The target is the Stage 0 sporulation protein A homolog from Clostridium, possibly a single domain of it. Its site combines helical surface with neighbouring loops and strand residues, and the binder, a 64-residue minibinder, meets it with helices 1 and 3.

Target sequence: MDKNKLMSKILIVDDNNANILLLEKMLKISGYSNIKTLTDSRQVLDLYSVYEPDLILLDFRMPFMDGLEIIDSLNLSNSYKNTPIIMLSAENEKEYHEKALDKGALDFITKPFNYNDIISKIKSIL

Starting binder: SSEDLRELFEVLAKEVERTNSPTIRALLRRFEELLEDDDADDESILEAAAALVQALSEERRRRQ

Structure prediction before any mutation:
């Protein structure tokens, strides 16, 4: 049911506000209405346990905890329900893709962000 | 929506004010041109915004 999919809870984690705002607007234009964002990597586990997202869009490079460390922390958490994780990947981060997959990431979105690519991947997962 | 895209423009325009890059300023103008073009679709406008966001992100990374 497309209506139920548009109510899916999407968490965006990226320390770059411009990335967050662009992704949020792309999702809203496509009809997704339940979006939460974090710029502080240290808050992901706490927000996850309260928000219970259906999908996480997770940046690789962030201060304090990078994306791979966040996946490790989620895997160790008792509240993690194997929520799909799509990594947000710069061109120079492709060498880490296999490691992210081994840790449980489902897929990647490469920068610069492409609207159709992002929406197509999200629809295939949700 | 048009309101969402205009909000995105306003936030990114403020970030562009903090740089002297001619390339970044040209990307902002291209985004603005598409935003004001009645014939432009949302995908084209978002692609221009994405190019600008990418350039801003590369500038930010150089300063880290």

All structures and binding outcomes here are computed, not measured. Each variant is made from the reference, the best design so far, and compared with it. Target residues are labelled as such; all others are the binder's.

E7 forms a salt bridge with target K25, and V53 rests on target A18, N19 and L22. Where does predicted binding stand with E7D and V53L?

Result: Behind the reference. D7 loses the bridge, as does D4, and L53 loses target L22. Aspartate may be too short and leucine the wrong shape, though their effects cannot be separated.

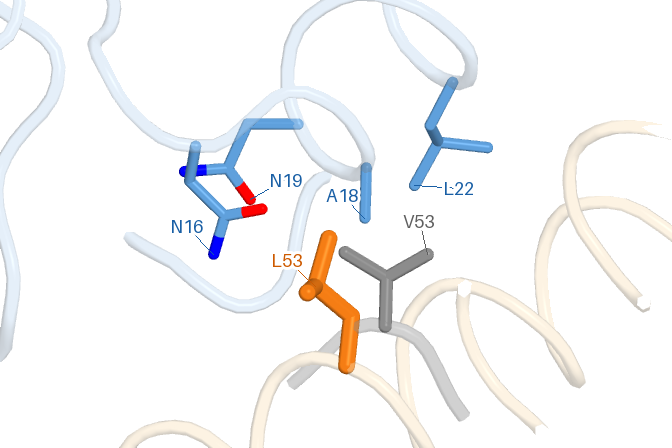
V53L near target A18, N19 and L22, with the old side chain gray, the new one orange and target residues blue. Here and below, any dashes link polar atoms that lie close in one sampled model; only those that persist from model to model count as bonds in the text.

E47 grazes target N114, while A51 has no steady contact. Is the E47N, A51F variant a predicted downgrade?

Result: No, an upgrade, and it becomes the reference. N47 hydrogen-bonds to the backbone of target Y115, F51 lies against target P112, and A50 gains target F113. A short amide and added nonpolar surface plausibly suit this loop and the helix after it.

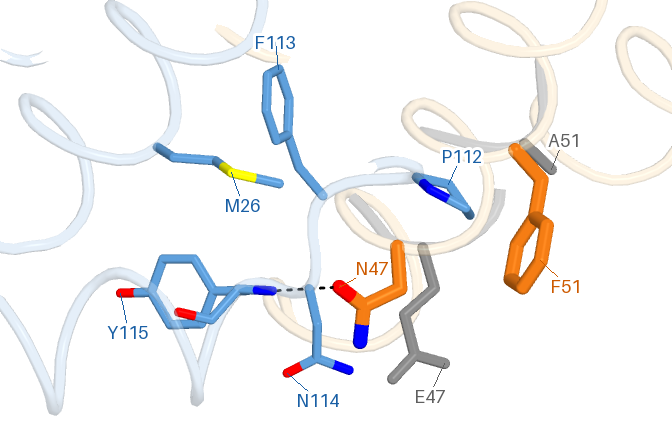
E47N and A51F beside target P112, F113, N114 and Y115.

L46 sits against target M26, I29 and Y115, and S57 brushes target N16. Up, down or flat: predicted binding after L46F and S57R?

Result: Sharply down. F46 adds target L22 and K25, but L5 loses target I29. R57 pairs with target D59 and hydrogen-bonds to the backbone of target R61, yet approaches the positive target K111. Crowding or repulsion may outweigh the gains.

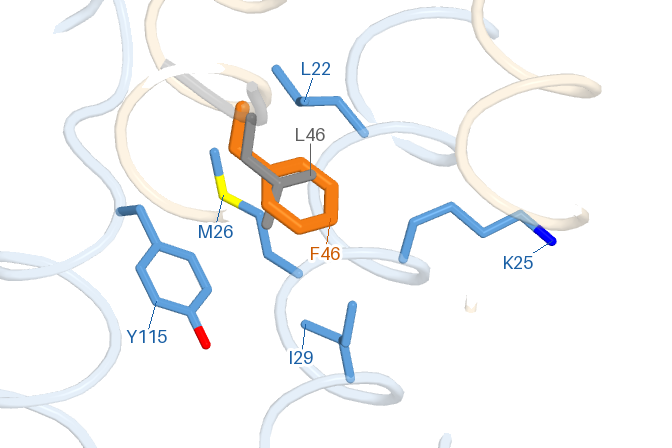
L46F among target L22, K25, M26, I29 and Y115.

E15 skims target A18, E43 touches target Y115 and hydrogen-bonds to target N116, and A50 meets target F113. Where do E15Q, E43Q and A50V leave predicted binding?

Result: Far behind the reference. Q15 changes little, and Q43 loses target N116. V50 adds target L22 and P112, but N47's hydrogen bond and F51's contact disappear, suggesting that valine props the helix away.

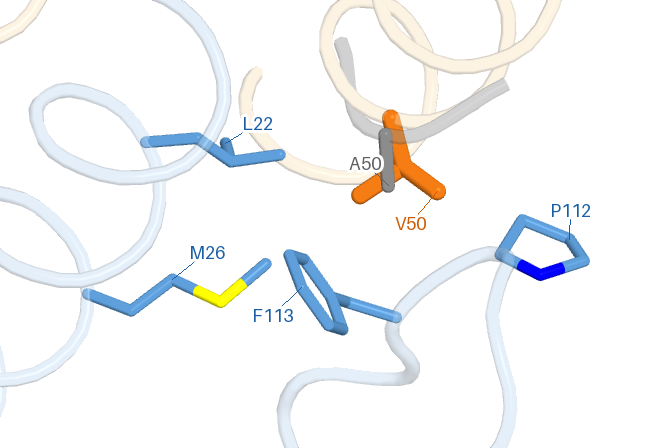
A50V facing target L22, P112 and F113.

N47 bonds to the backbone of target Y115, and V53 touches target A18, N19 and L22. Should N47A with V53L count as a predicted downgrade?

Result: Yes, a downgrade. Alanine has no side chain capable of that bond, and L53 again loses target L22. Either loss could be responsible.

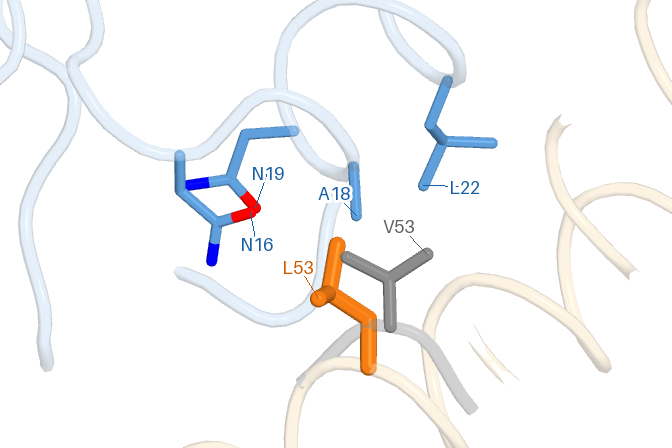
V53L beside target A18, N19 and L22.

N47 holds its backbone hydrogen bond, while R60 only grazes target N16. Is predicted binding up, down or flat after N47R and R60L?

Result: Down. Neither new residue makes steady contact. Since R60 contributed little contact, the missing bond to target Y115 is the likelier cause.

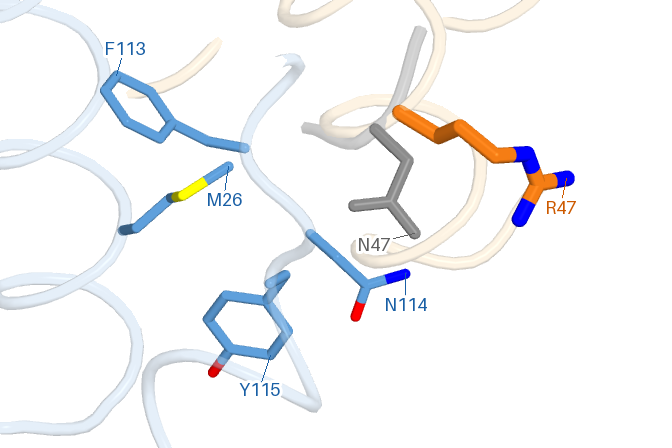
N47R near target F113, N114 and Y115.

F51 rests on target P112, and R60 lightly touches target N16. Where does the model place the F51L, R60S variant?

Result: Level with the reference, which stays. L51 keeps the proline contact and S60 has no steady partner, so an aromatic ring at 51 seems unnecessary.

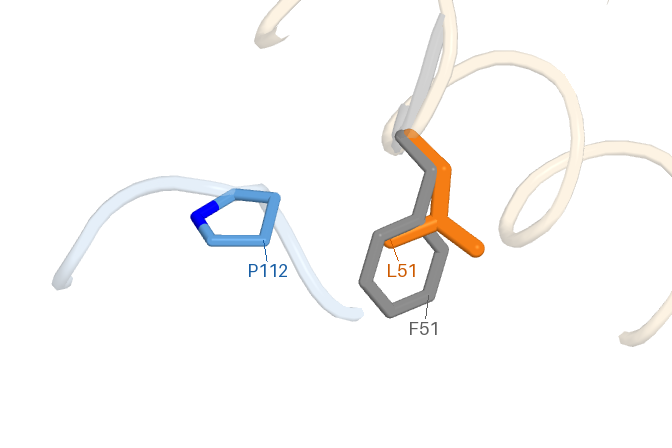
F51L against target P112.

E7 pairs with target K25, R60 brushes target N16, and binder R61 lies near the like-charged target R61. Do E7I, R60H and R61T make a predicted downgrade?

Result: Yes, a downgrade. All three new residues lack steady contacts. Losing the salt bridge probably costs more than any relief from repulsion returns.

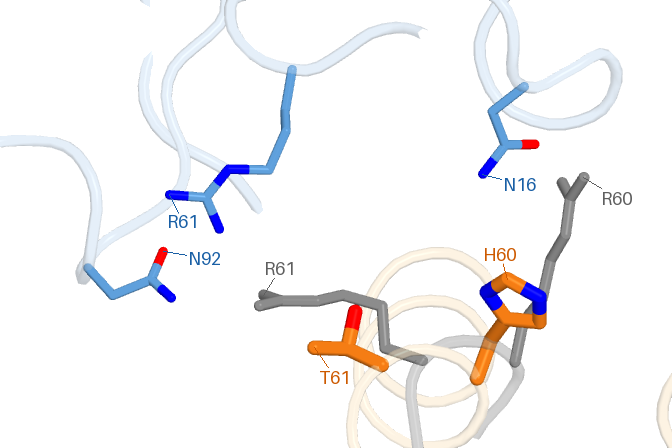
R60H and R61T near target N16, R61 and N92.

D4 bridges to target K25, A49 grazes target L22, and Q54 touches target P112. Up, down or flat: computed binding after D4R, A49I and Q54Y?

Result: Far down. I49 settles on target L22, and Y54 adds target A90 and K111. However, R4 brings positive charge near target K28, both bridges to target K25 vanish, and L5 and V11 lose target I29 and L21. The charge reversal or the added bulk may unseat helix 1.

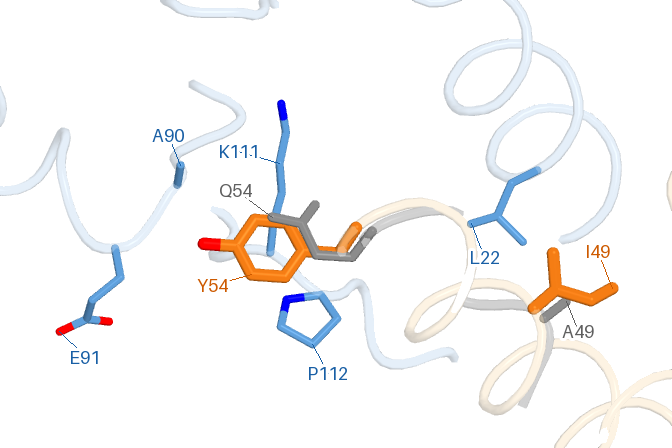
Q54Y and A49I with target L22, A90, K111 and P112.

N47 bonds to target Y115, A50 touches target F113, and V53 lies on target A18, N19 and L22. Where does predicted binding stand after N47M, A50V and V53L?

Result: Well behind the reference. M47 makes only glancing contacts, and L53 loses target L22. V50 again adds target L22 and P112 while F51 loses that proline, consistent with too little room at 50.

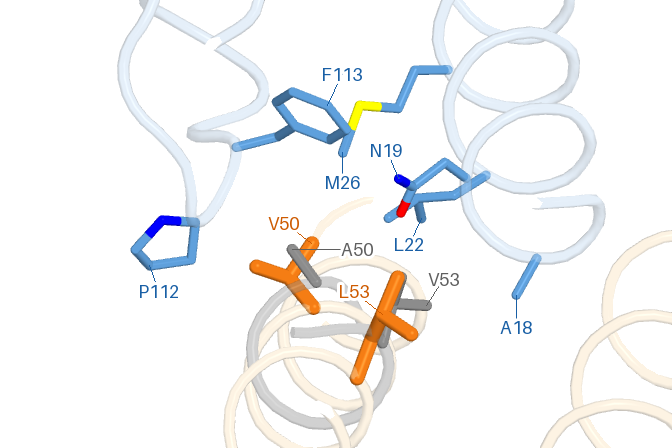
A50V and V53L facing target A18, N19, L22, P112 and F113.

D4 pairs with target K25, A50 meets target F113, and S57 skims target N16. Is the D4E, A50G, S57E variant a downgrade in predicted binding?

Result: No, an upgrade, and the new reference. E4 keeps the bridge and reaches target I29, while G50 makes only faint contact. E57 forms a salt bridge with target K111 and a hydrogen bond with target N19, despite the nearby acidic target D14 and D59. Binder R61 now pairs with target D59, and N47 touches target N114. Glycine may let the helix sit closer as these polar links form, but no substitution can be credited alone.

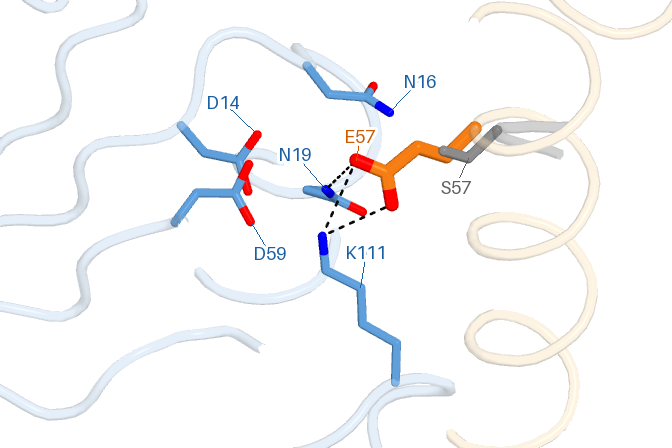
S57E among target D14, N19, D59 and K111.

E43 touches target Y115 and hydrogen-bonds to target N116, and Q54 lies along target K111 and P112. Is modelled binding up, down or flat after E43A and Q54R?

Result: Flat, so the reference stays. A43 retains only target Y115, while R54 keeps glutamine's partners. The bond to target N116 appears dispensable.

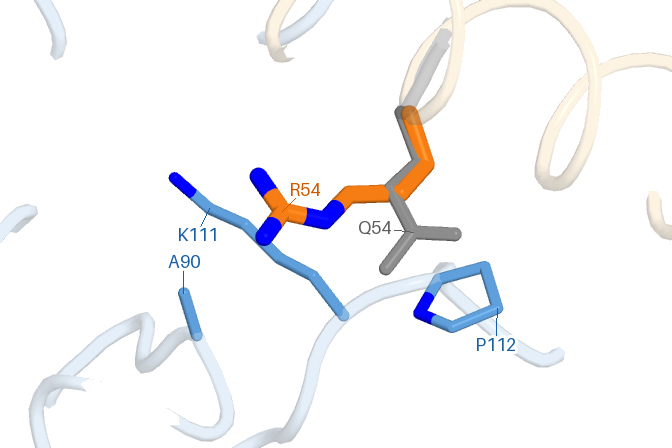
Q54R beside target K111 and P112.

N47 engages target N114 and Y115, and E57 engages target N19 and K111. Where does the prediction put N47M with E57L?

Result: Far behind the reference. M47 keeps target N114 but loses the backbone bond, and L57 only grazes target N16 and N19. Nonpolar side chains cannot replace these polar links, which probably explains the drop.

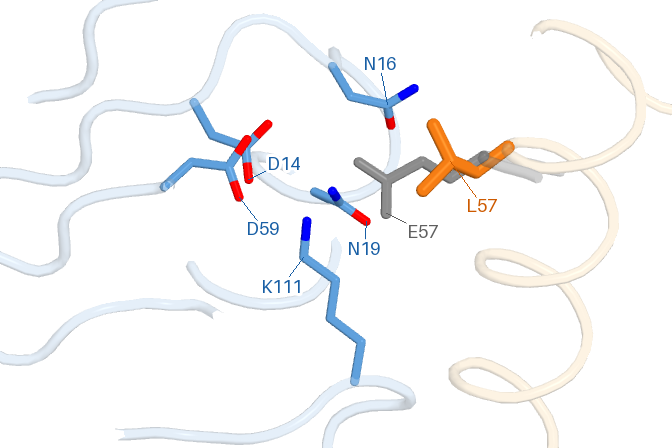
E57L near target N16, N19 and K111.

E7 bridges to target K25, N47 meets target N114 and Y115, and Q54 contacts target K111 and P112. Are E7K, N47V and Q54K together a predicted downgrade?

Result: Yes, a large one. K54 keeps its neighbours, but K7 and V47 have no steady contacts, and the bridges from E4 and binder R61 also go. The substitutions at 7 and 47 are the likelier causes.

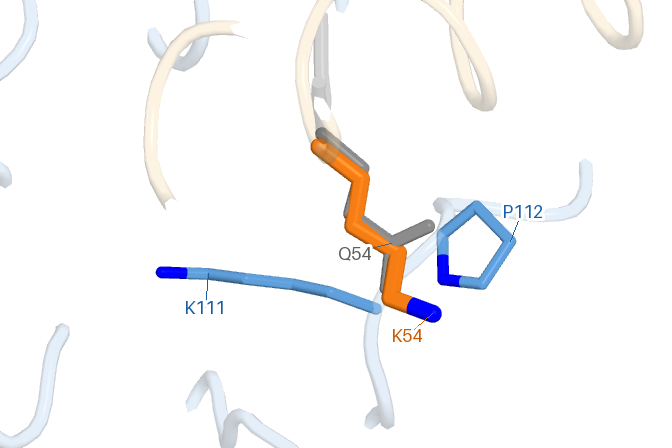
Q54K alongside target K111 and P112.

E10 has no steady contact, and Q54 rests on target K111 and P112. Up, down or flat: expected binding after E10R and Q54R?

Result: Flat, and neither is kept. R10 stays off the target and R54 preserves the packing, presumably through its long hydrocarbon stem.

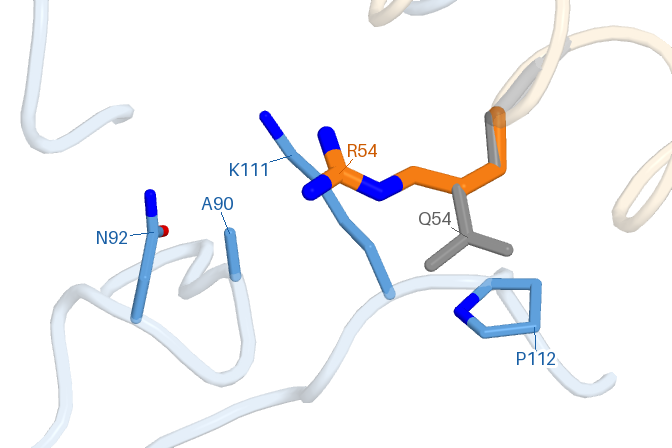
Q54R with target A90, K111 and P112.

Q54 touches target K111 and P112, E59 has no steady partner, and R60 now bridges to target D15. Where does computed binding stand with Q54R, E59D and R60Q?

Result: Level with the reference, which is retained. R54 keeps its contacts despite sharing the charge of target K111, and binder D59 remains unengaged. Q60 trades the bridge for a hydrogen bond to target N16, apparently a fair exchange.

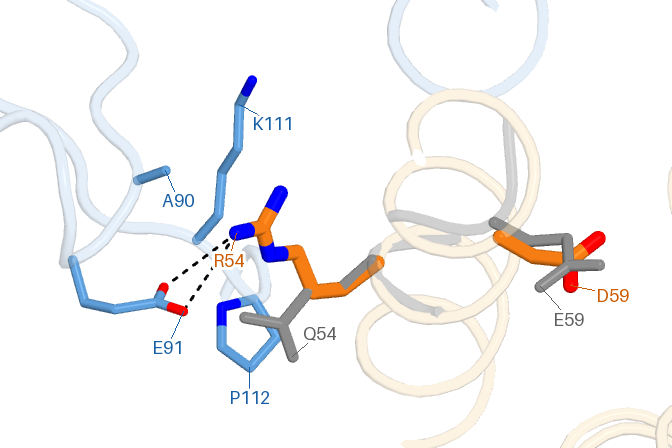
Q54R and E59D, shown with target A90, E91, K111 and P112.

L5 touches target I29, L8 covers target L21 and L22, and G50 skims target L22, P112 and F113. Would L5F, L8I and G50A be a predicted downgrade?

Result: Yes, a downgrade. F5 adds target K25, I8 swaps target L22 for K25, and A50 presses on target P112 and F113. E7 and binder R61 lose their salt bridges, so the altered packing may shift both helices.

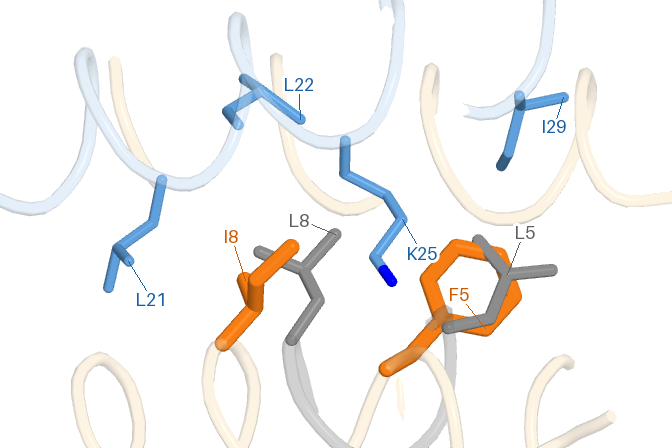
L5F and L8I against target L21, L22, K25 and I29.

The best design overall carries D4E, E47N, A50G, A51F and S57E. It is predicted to bind far better than the starting design, with a confidently modelled interface.

Final binder: SSEELRELFEVLAKEVERTNSPTIRALLRRFEELLEDDDADDESILNAAGFLVQALEEERRRRQ

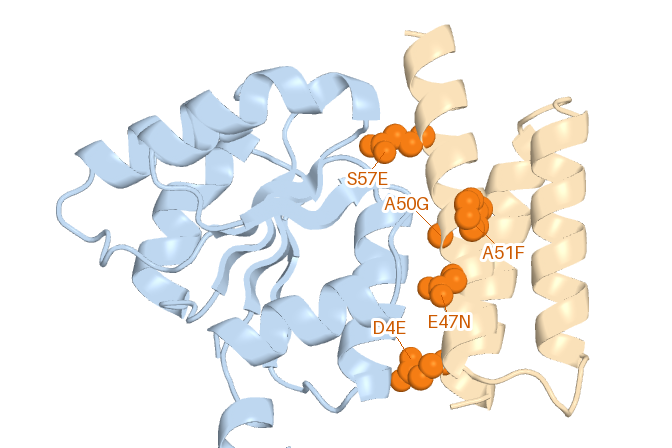
The whole final complex, with the target pale blue, the binder pale orange and side chains that differ from the start as orange spheres.

The predictions favor a nonpolar centre with precise polar contacts around it, though substitutions were always tested in groups. Leucines at 5, 8 and 46 and valine at 53 cover target L21, L22, M26 and I29, supported by V11 and L12. Position 50 does best small, with glycine in the best design, and either phenylalanine or leucine at 51 serves against target P112.

The favored polar contacts are acidic residues at 4 and 7 for target K25, both glutamate in the best design, asparagine at 47 for the backbone of target Y115, and glutamate at 57 for target K111 and N19. Binder R61 adds a bridge to target D59, while positions 10, 43, 59 and 60 tolerate the changes seen in the level variants, and 54 accepts arginine.

The predictions argue against positive charge at 4, 7 or 57, replacing N47, leucine at 57, and extra bulk at 46, 50 or 53. On this surface, a larger side chain often gains contacts while its neighbours lose theirs.